Scientist: What is the target?

Colleague: It is penton capsid protein P1 from Chlorovirus, or possibly one domain of it. The site is a patch of strands bordered by loops and short helices.

Scientist: Here is the target sequence: MVETTQHFVSIESSNRPDPANTTPANYSIQLPQRYRNIWSAMLVNIALPAVSPPQKYVYLDIDKLNSIDSTSPSGGVNFALAKIPLSIAGTGNVFFADTMTSSFPNVPLQNPVATMDKLNIKLKDANGNVLTIPAGNEHSFMIQLTCGDYIPRGGGSTITQNGRVLGGTR

And here is the starting design, a helical minibinder of 76 residues: SFFQLQLEHVKRYARKHPAQGVNVGLAFVENRARRSSDEQLEEALEFVERLATTDADRELVREVRERVFAELEASR

Folding the sequences together gives this model.
């Protein structure tokens, strides 16, 4: 039986390096510690202010933590961590949270991450274009990292709901 | 609780970004409407009401409160 550890990590775009001169749509940020043996990641929630021009949804791209494929012509494998629907009611401001799989799945990573101390964050449209978001238009999100005792060999993930291997009897 | 984790996230965001605080807080309430108890929704709305300092914001909070609880009553 394999044991896993869950970590909840809050990311604030305003804590990025040089926030006055960089876009919150494309940045790198240091994690509060070095996480090891990351088997999967899930978006827990996001507070995202209005974007211009209006979008029906945005993709949260966290690079090595991406697990969602897309039909995007710009390269769709591991396109994003999450697809975030935005309010269409004209407010533009969004808080979105979905705890149970419908919009924010906890999918085993194609390439589990042995060690990570930095995130690369992009907010992008369905075509893979990074959104134009000015400094000051800041967001905050939380992710859950599922970390195991080792890195699975051979590439493909076998981690399932509750951290067990599919096809076992336990 | 998970509700409290999410509400604390909303509170931190609203304190750091007060111009968006009411709207983000109300989006949270609408997101949680069918997933939280009446007591939890009331707690969140009371927080957002404390943020609402303009007549426009207070009216928006009232409208969302009325809509959310009317929809919940209709579903019972």
């Amino acid at each position: 039986m394999v044991e896993t550890t869950q970590h909840f990590v809050s990311i604030e775009s305003s804590n990025r390096p040089d926030p006055a001169n960089t876009t919150p749509a494309n940045y790198s940020i240091q994690l509060p510690q070095r996480y090891r043996n990351i088997w999967s990641a899930m978006l827990v929630n996001i507070a995202l202010p209005a974007v211009s021009p209006p979008q029906k949804y945005v993709y949260l791209d966290i690079d090595k933590l991406n697990s969602i494929d897309s039909t995007s012509p710009s390269g769709g494998v591991n396109f994003a961590l999450a697809k975030i629907p935005l309010s269409i009611a004209g407010t533009g401001n969004v808080f979105f949270a979905d705890t149970m799989t419908s919009s924010f799945p906890n999918v085993p990573l194609q390439n589990p991450v042995a060690t990570m101390d930095k995130l690369n964050i992009k907010l992008k449209d369905a075509n893979g274009n990074v959104l134009t978001i000015p400094a000051g238009n800041e967001h905050s999100f939380m992710i859950q990292l599922t970390c195991g005792d080792y890195i699975p060999r051979g590439g493909g993930s076998t981690i399932t709901q509750n951290g067990r291997v599919l096809g076992g009897t336990r | 609780s998970f509700f409290q984790l999410q509400l604390e996230h909303v509170k931190r965001y609203a304190r750091k970004h007060p111009a968006q605080g009411v709207n983000v807080g109300l989006a949270f309430v609408e997101n949680r409407a069918r997933r939280s108890s009446d007591e939890q929704l009331e707690e969140a709305l009371e927080f957002v009401e404390r943020l609402a300092t303009t007549d426009a914001d207070r009216e928006l909070v009232r409208e969302v409160r009325e809509r959310v609880f009317a929809e919940l009553e209709a579903s019972r």

What are our answers based on?

Colleague: Every structure and binding verdict here comes from computation, with nothing measured. Each trial makes replacements in the binder and is compared with the template, the best design so far.

Scientist: Is A27W, in the binder's second helix, worth synthesizing for tighter binding?

Colleague: No, it is predicted to bind worse. A27 rests against the target's F95, and with tryptophan there is no reliable model of the complex. The large ring may simply not fit.

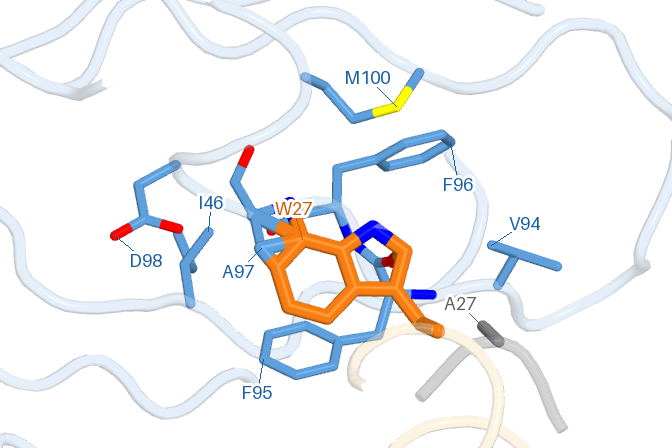
A27W near target F95 and F96, with the old side chain gray, the new one orange and target residues blue. The close-ups each come from a single predicted structure, whose polar contacts are dashed; some don't hold up in repeat predictions, and the text doesn't count them.

Scientist: Give me a verdict on H9F, in the first helix: tighter, looser or the same?

Colleague: Predicted to be far tighter, so it becomes the template. Histidine hydrogen-bonds to target N45 and S140 and touches F141. Phenylalanine gives up the bonds but still packs against all three, adding I46, A47 and F96. Covering this largely nonpolar patch seems to be worth more than those bonds.

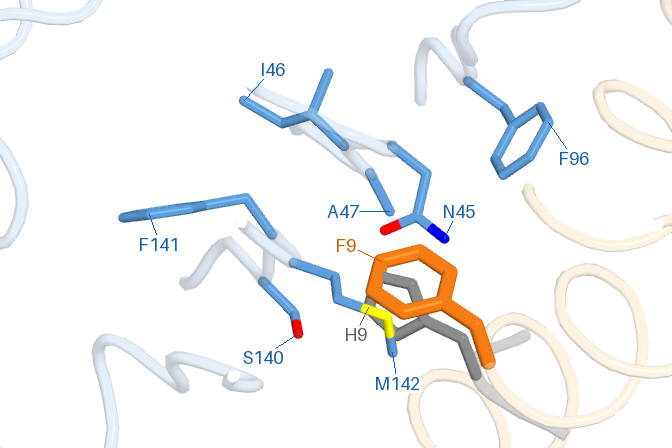
H9F among target N45, I46, A47, F96, S140 and F141.

Scientist: Can I order F2R with R67Y without worrying about losing binding?

Colleague: No, predicted binding drops sharply. Binder F2, at the start of the first helix, lies against target D98 and M100, while R67, in the fourth helix, has no lasting contact. The variant yields no dependable pose, and this trial cannot separate the two replacements.

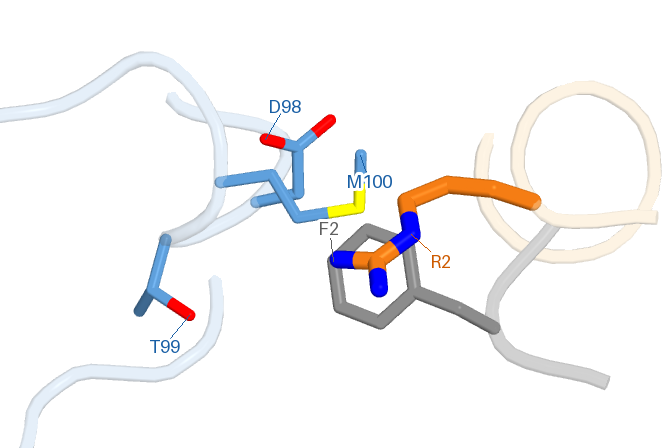
F2R beside target D98, T99 and M100.

Scientist: Is F2R alone worth making?

Colleague: No, it is expected to bind far worse, so it needs no help from R67Y to do harm. Arginine still touches target M100 and hydrogen-bonds to T99, but binder Q6 and K16 lose their bonds to target N45 and N15. The aromatic ring may help seat the whole helix.

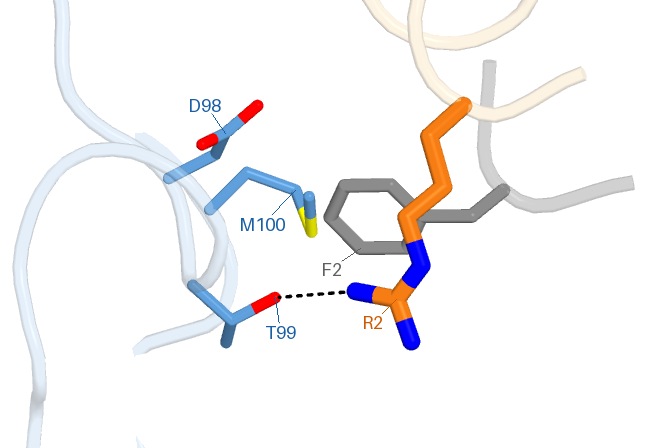
F2R on its own, with target D98, T99 and M100.

Scientist: What is the verdict on E30R, in the second helix?

Colleague: Tighter in the prediction, and it joins the template. Glutamate only grazes the target loop from A89 to T91. Arginine packs against A89 and hydrogen-bonds to the backbone of A89 and G90. It probably helps because it is long and can donate bonds to backbone carbonyls, which glutamate cannot.

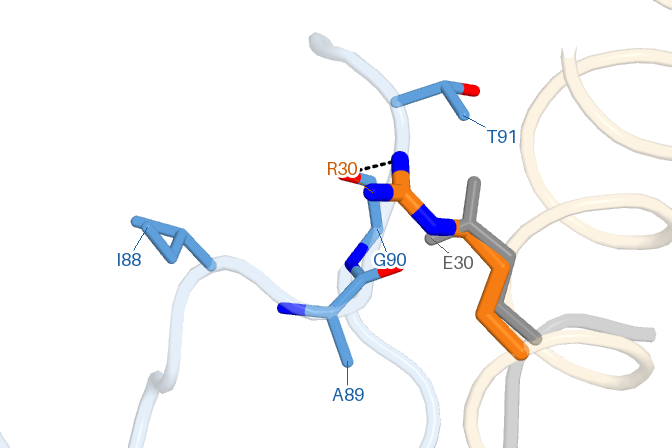
E30R next to target A89, G90 and T91.

Scientist: Can I safely order K16E with L26E?

Colleague: No, binding is predicted to drop. K16, at the end of the first helix, brushes target E12 and N15, whereas glutamate there makes no stable contact. In the second helix, L26 trades packing against target T91 for a hydrogen bond to it. Repulsion from E12 or the lost packing could be responsible, but neither replacement is tested alone.

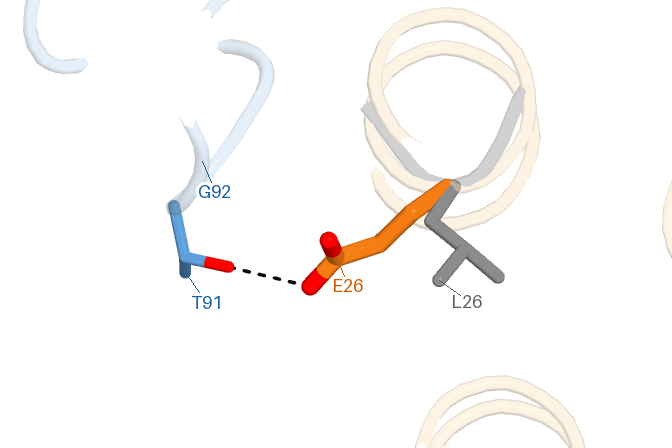
L26E near target T91 and G92.

Scientist: Is Q6D, in the first helix, worth synthesizing?

Colleague: Yes, it is predicted to bind better and is carried forward. Aspartate keeps glutamine's hydrogen bond to target N45, and its packing moves from N45 and D98 to F96. Binder F2 now reaches target V44, and binder N31 bonds to D98 and T101. The shorter side chain may let the helices settle better, despite placing a negative charge near target D98.

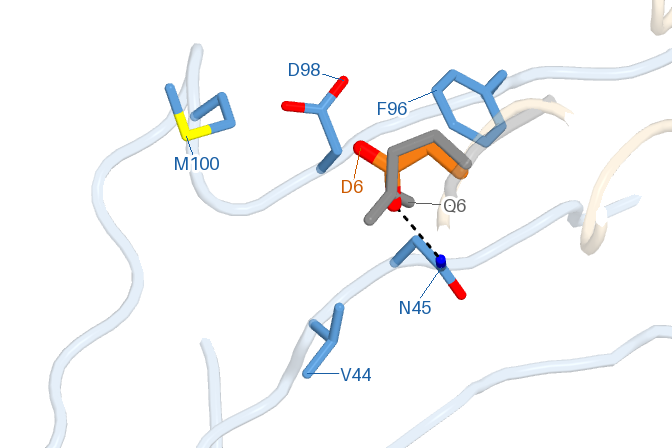
Q6D with target N45, F96 and D98.

Scientist: And Q4E: tighter, looser or the same?

Colleague: About the same predicted binding, so the template stands. This first-helix position has no persistent contact with the target as either residue, which probably explains the indifference.

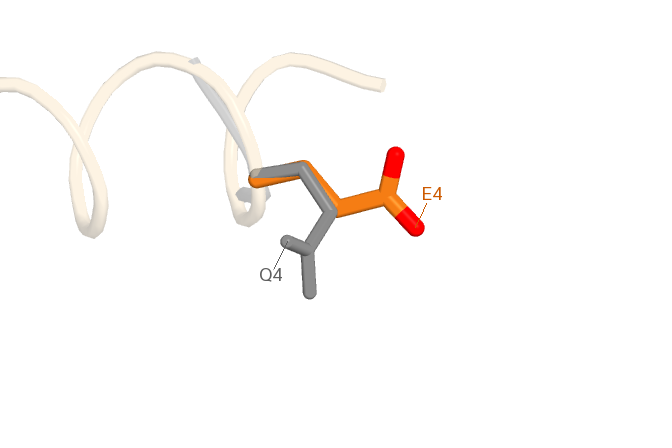
Q4E, with no target residue close enough to be drawn.

Scientist: Can I order F9N without losing binding?

Colleague: No, a large loss is predicted. Asparagine hydrogen-bonds to target N45 and S140, as histidine does, but gives up phenylalanine's packing on I46, A47, F141 and M142. Both polar residues fare far worse than phenylalanine, which suggests this spot needs nonpolar bulk.

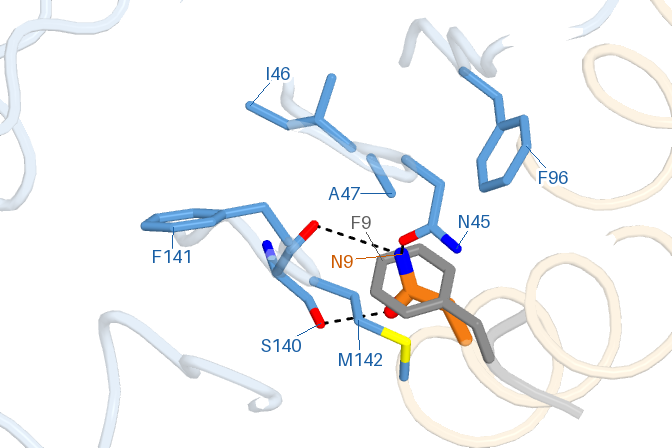
F9N among target N45, I46, A47, S140, F141 and M142.

Scientist: Would F2P be worth making?

Colleague: No, it is modelled to bind worse. Phenylalanine packs against target V44 and M100, while proline hardly reaches M100. Binder N31 also loses its bonds to D98 and T101, though it gains one to the F96 backbone. Proline is probably too small to stand in for the ring.

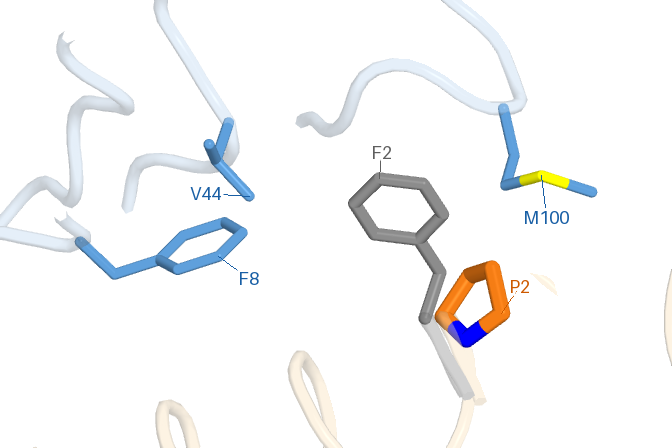
F2P near target V44 and M100.

Scientist: Your verdict on Q20R with N31V, both in the second helix?

Colleague: Predicted tighter, and both enter the template. Q20 touches only target V94, whereas arginine also lies along P49 and N93 and hydrogen-bonds to N137. Valine at binder position 31 keeps the packing on target F96 and T101 without the hydrogen bonds to D98 and T101. Longer reach and a more nonpolar contact are both plausible benefits, and the credit cannot be divided.

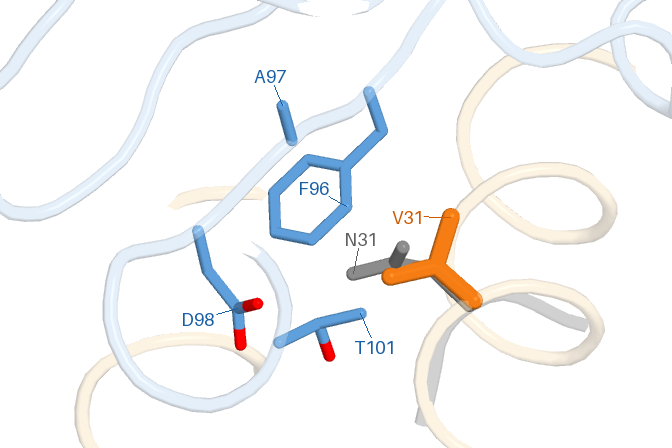
N31V beside target F96, D98 and T101.

Scientist: Is Y13A with R20K safe to order?

Colleague: No, predicted binding falls steeply. Y13, in the first helix, packs against target A47, V94, H139 and S140 and bonds to the E138 backbone, while R20 bonds to N137. The variant has no trustworthy pose. Removing such a well-connected ring is the likelier cause, but the lysine may contribute.

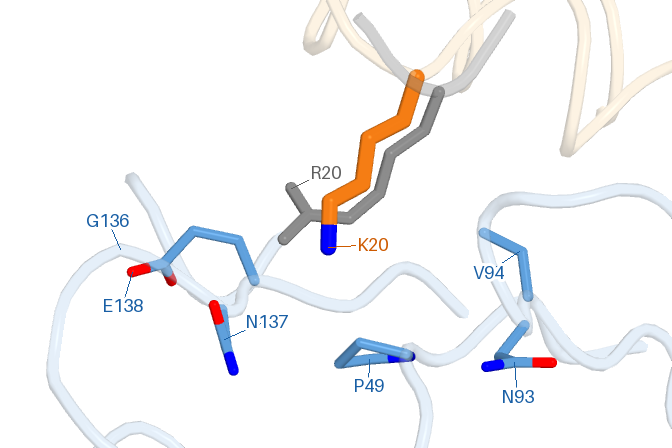
R20K with target P49, N93, V94 and N137.

Scientist: Is D6N worth synthesizing?

Colleague: Probably not, as predicted binding looks unchanged, and the template keeps aspartate. Asparagine retains the bond to target N45 and the contact with F96, without the charge beside D98. Binder R30 gains a bond to target T91, but a few packing contacts elsewhere disappear. Short length seems to matter more here than charge.

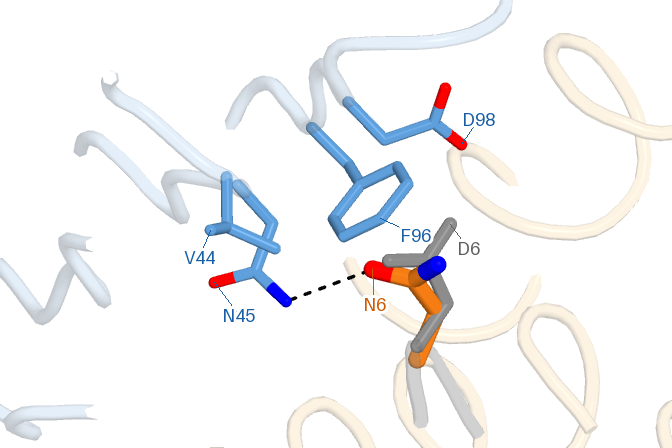
D6N near target N45, F96 and D98.

Scientist: Tighter, looser or the same for F2Y?

Colleague: The same, by prediction, and phenylalanine stays. Both rings pack against target V44, T99 and M100, and the hydroxyl adds no bond. Alongside arginine and proline, this points to the aromatic ring as the useful feature.

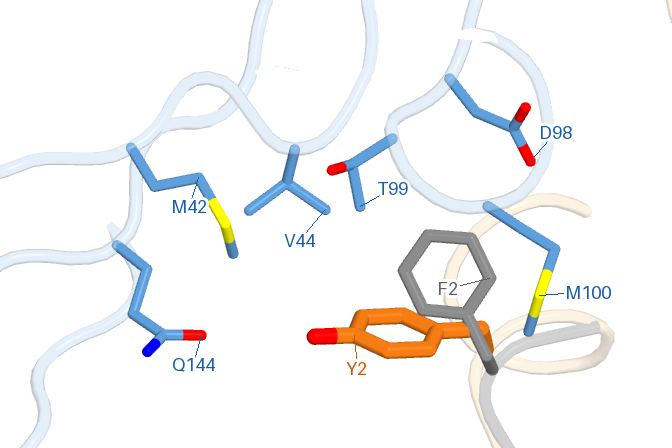
F2Y against target V44, T99 and M100.

Scientist: Can I order R20I with F28Y without worry?

Colleague: No, binding is expected to drop. Isoleucine still touches target N93 and V94 but loses P49 and the bond to N137, and binder N23 loses its bond to N93. At position 28, in the second helix, either ring packs against target F96. The contacts cast suspicion on R20I, though a cost from the added hydroxyl cannot be excluded.

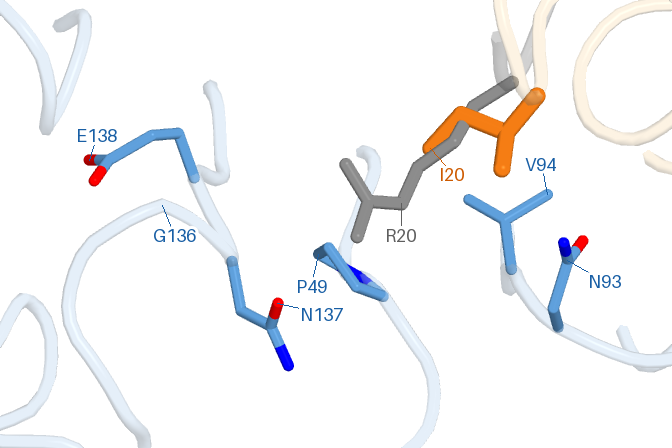
R20I with target P49, N93, V94 and N137.

Scientist: Which design comes out best overall?

Colleague: The one carrying Q6D, H9F, Q20R, E30R and N31V. It is predicted to bind far better than the start, with a confidently modelled interface.

Its sequence is: SFFQLDLEFVKRYARKHPARGVNVGLAFVRVRARRSSDEQLEEALEFVERLATTDADRELVREVRERVFAELEASR

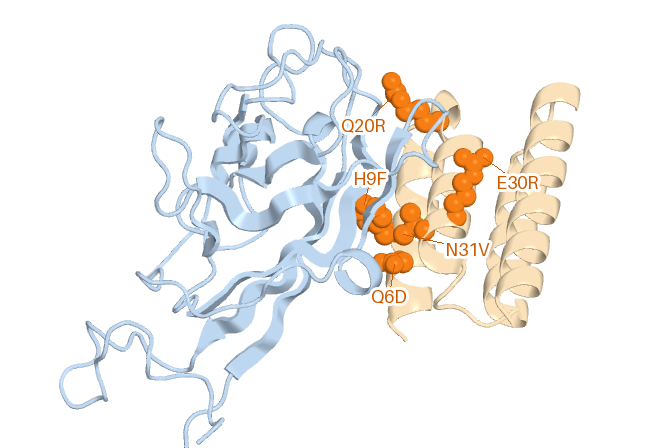
The final complex, with the target pale blue, the binder pale orange and side chains that differ from the start as orange spheres.

Scientist: So what does this target want from a binder?

Colleague: On the first helix, the predictions favor phenylalanine at 9, covering the target patch around I46, F96 and F141, and phenylalanine or tyrosine at 2, against V44 and M100. They favor aspartate or asparagine at 6, bonding to target N45. On the second helix, they favor arginine at 30, reaching the backbone at target A89.

With less certainty, since these change only in pairs, they support keeping binder Y13, R20 and V31. Binder V10, F28 and V31 together cover target F96.

They argue against polar residues at binder position 9, arginine or proline at 2, tryptophan at 27, and glutamates at 16 and 26 together. An extra hydrogen bond seldom seems to repay lost packing on this surface.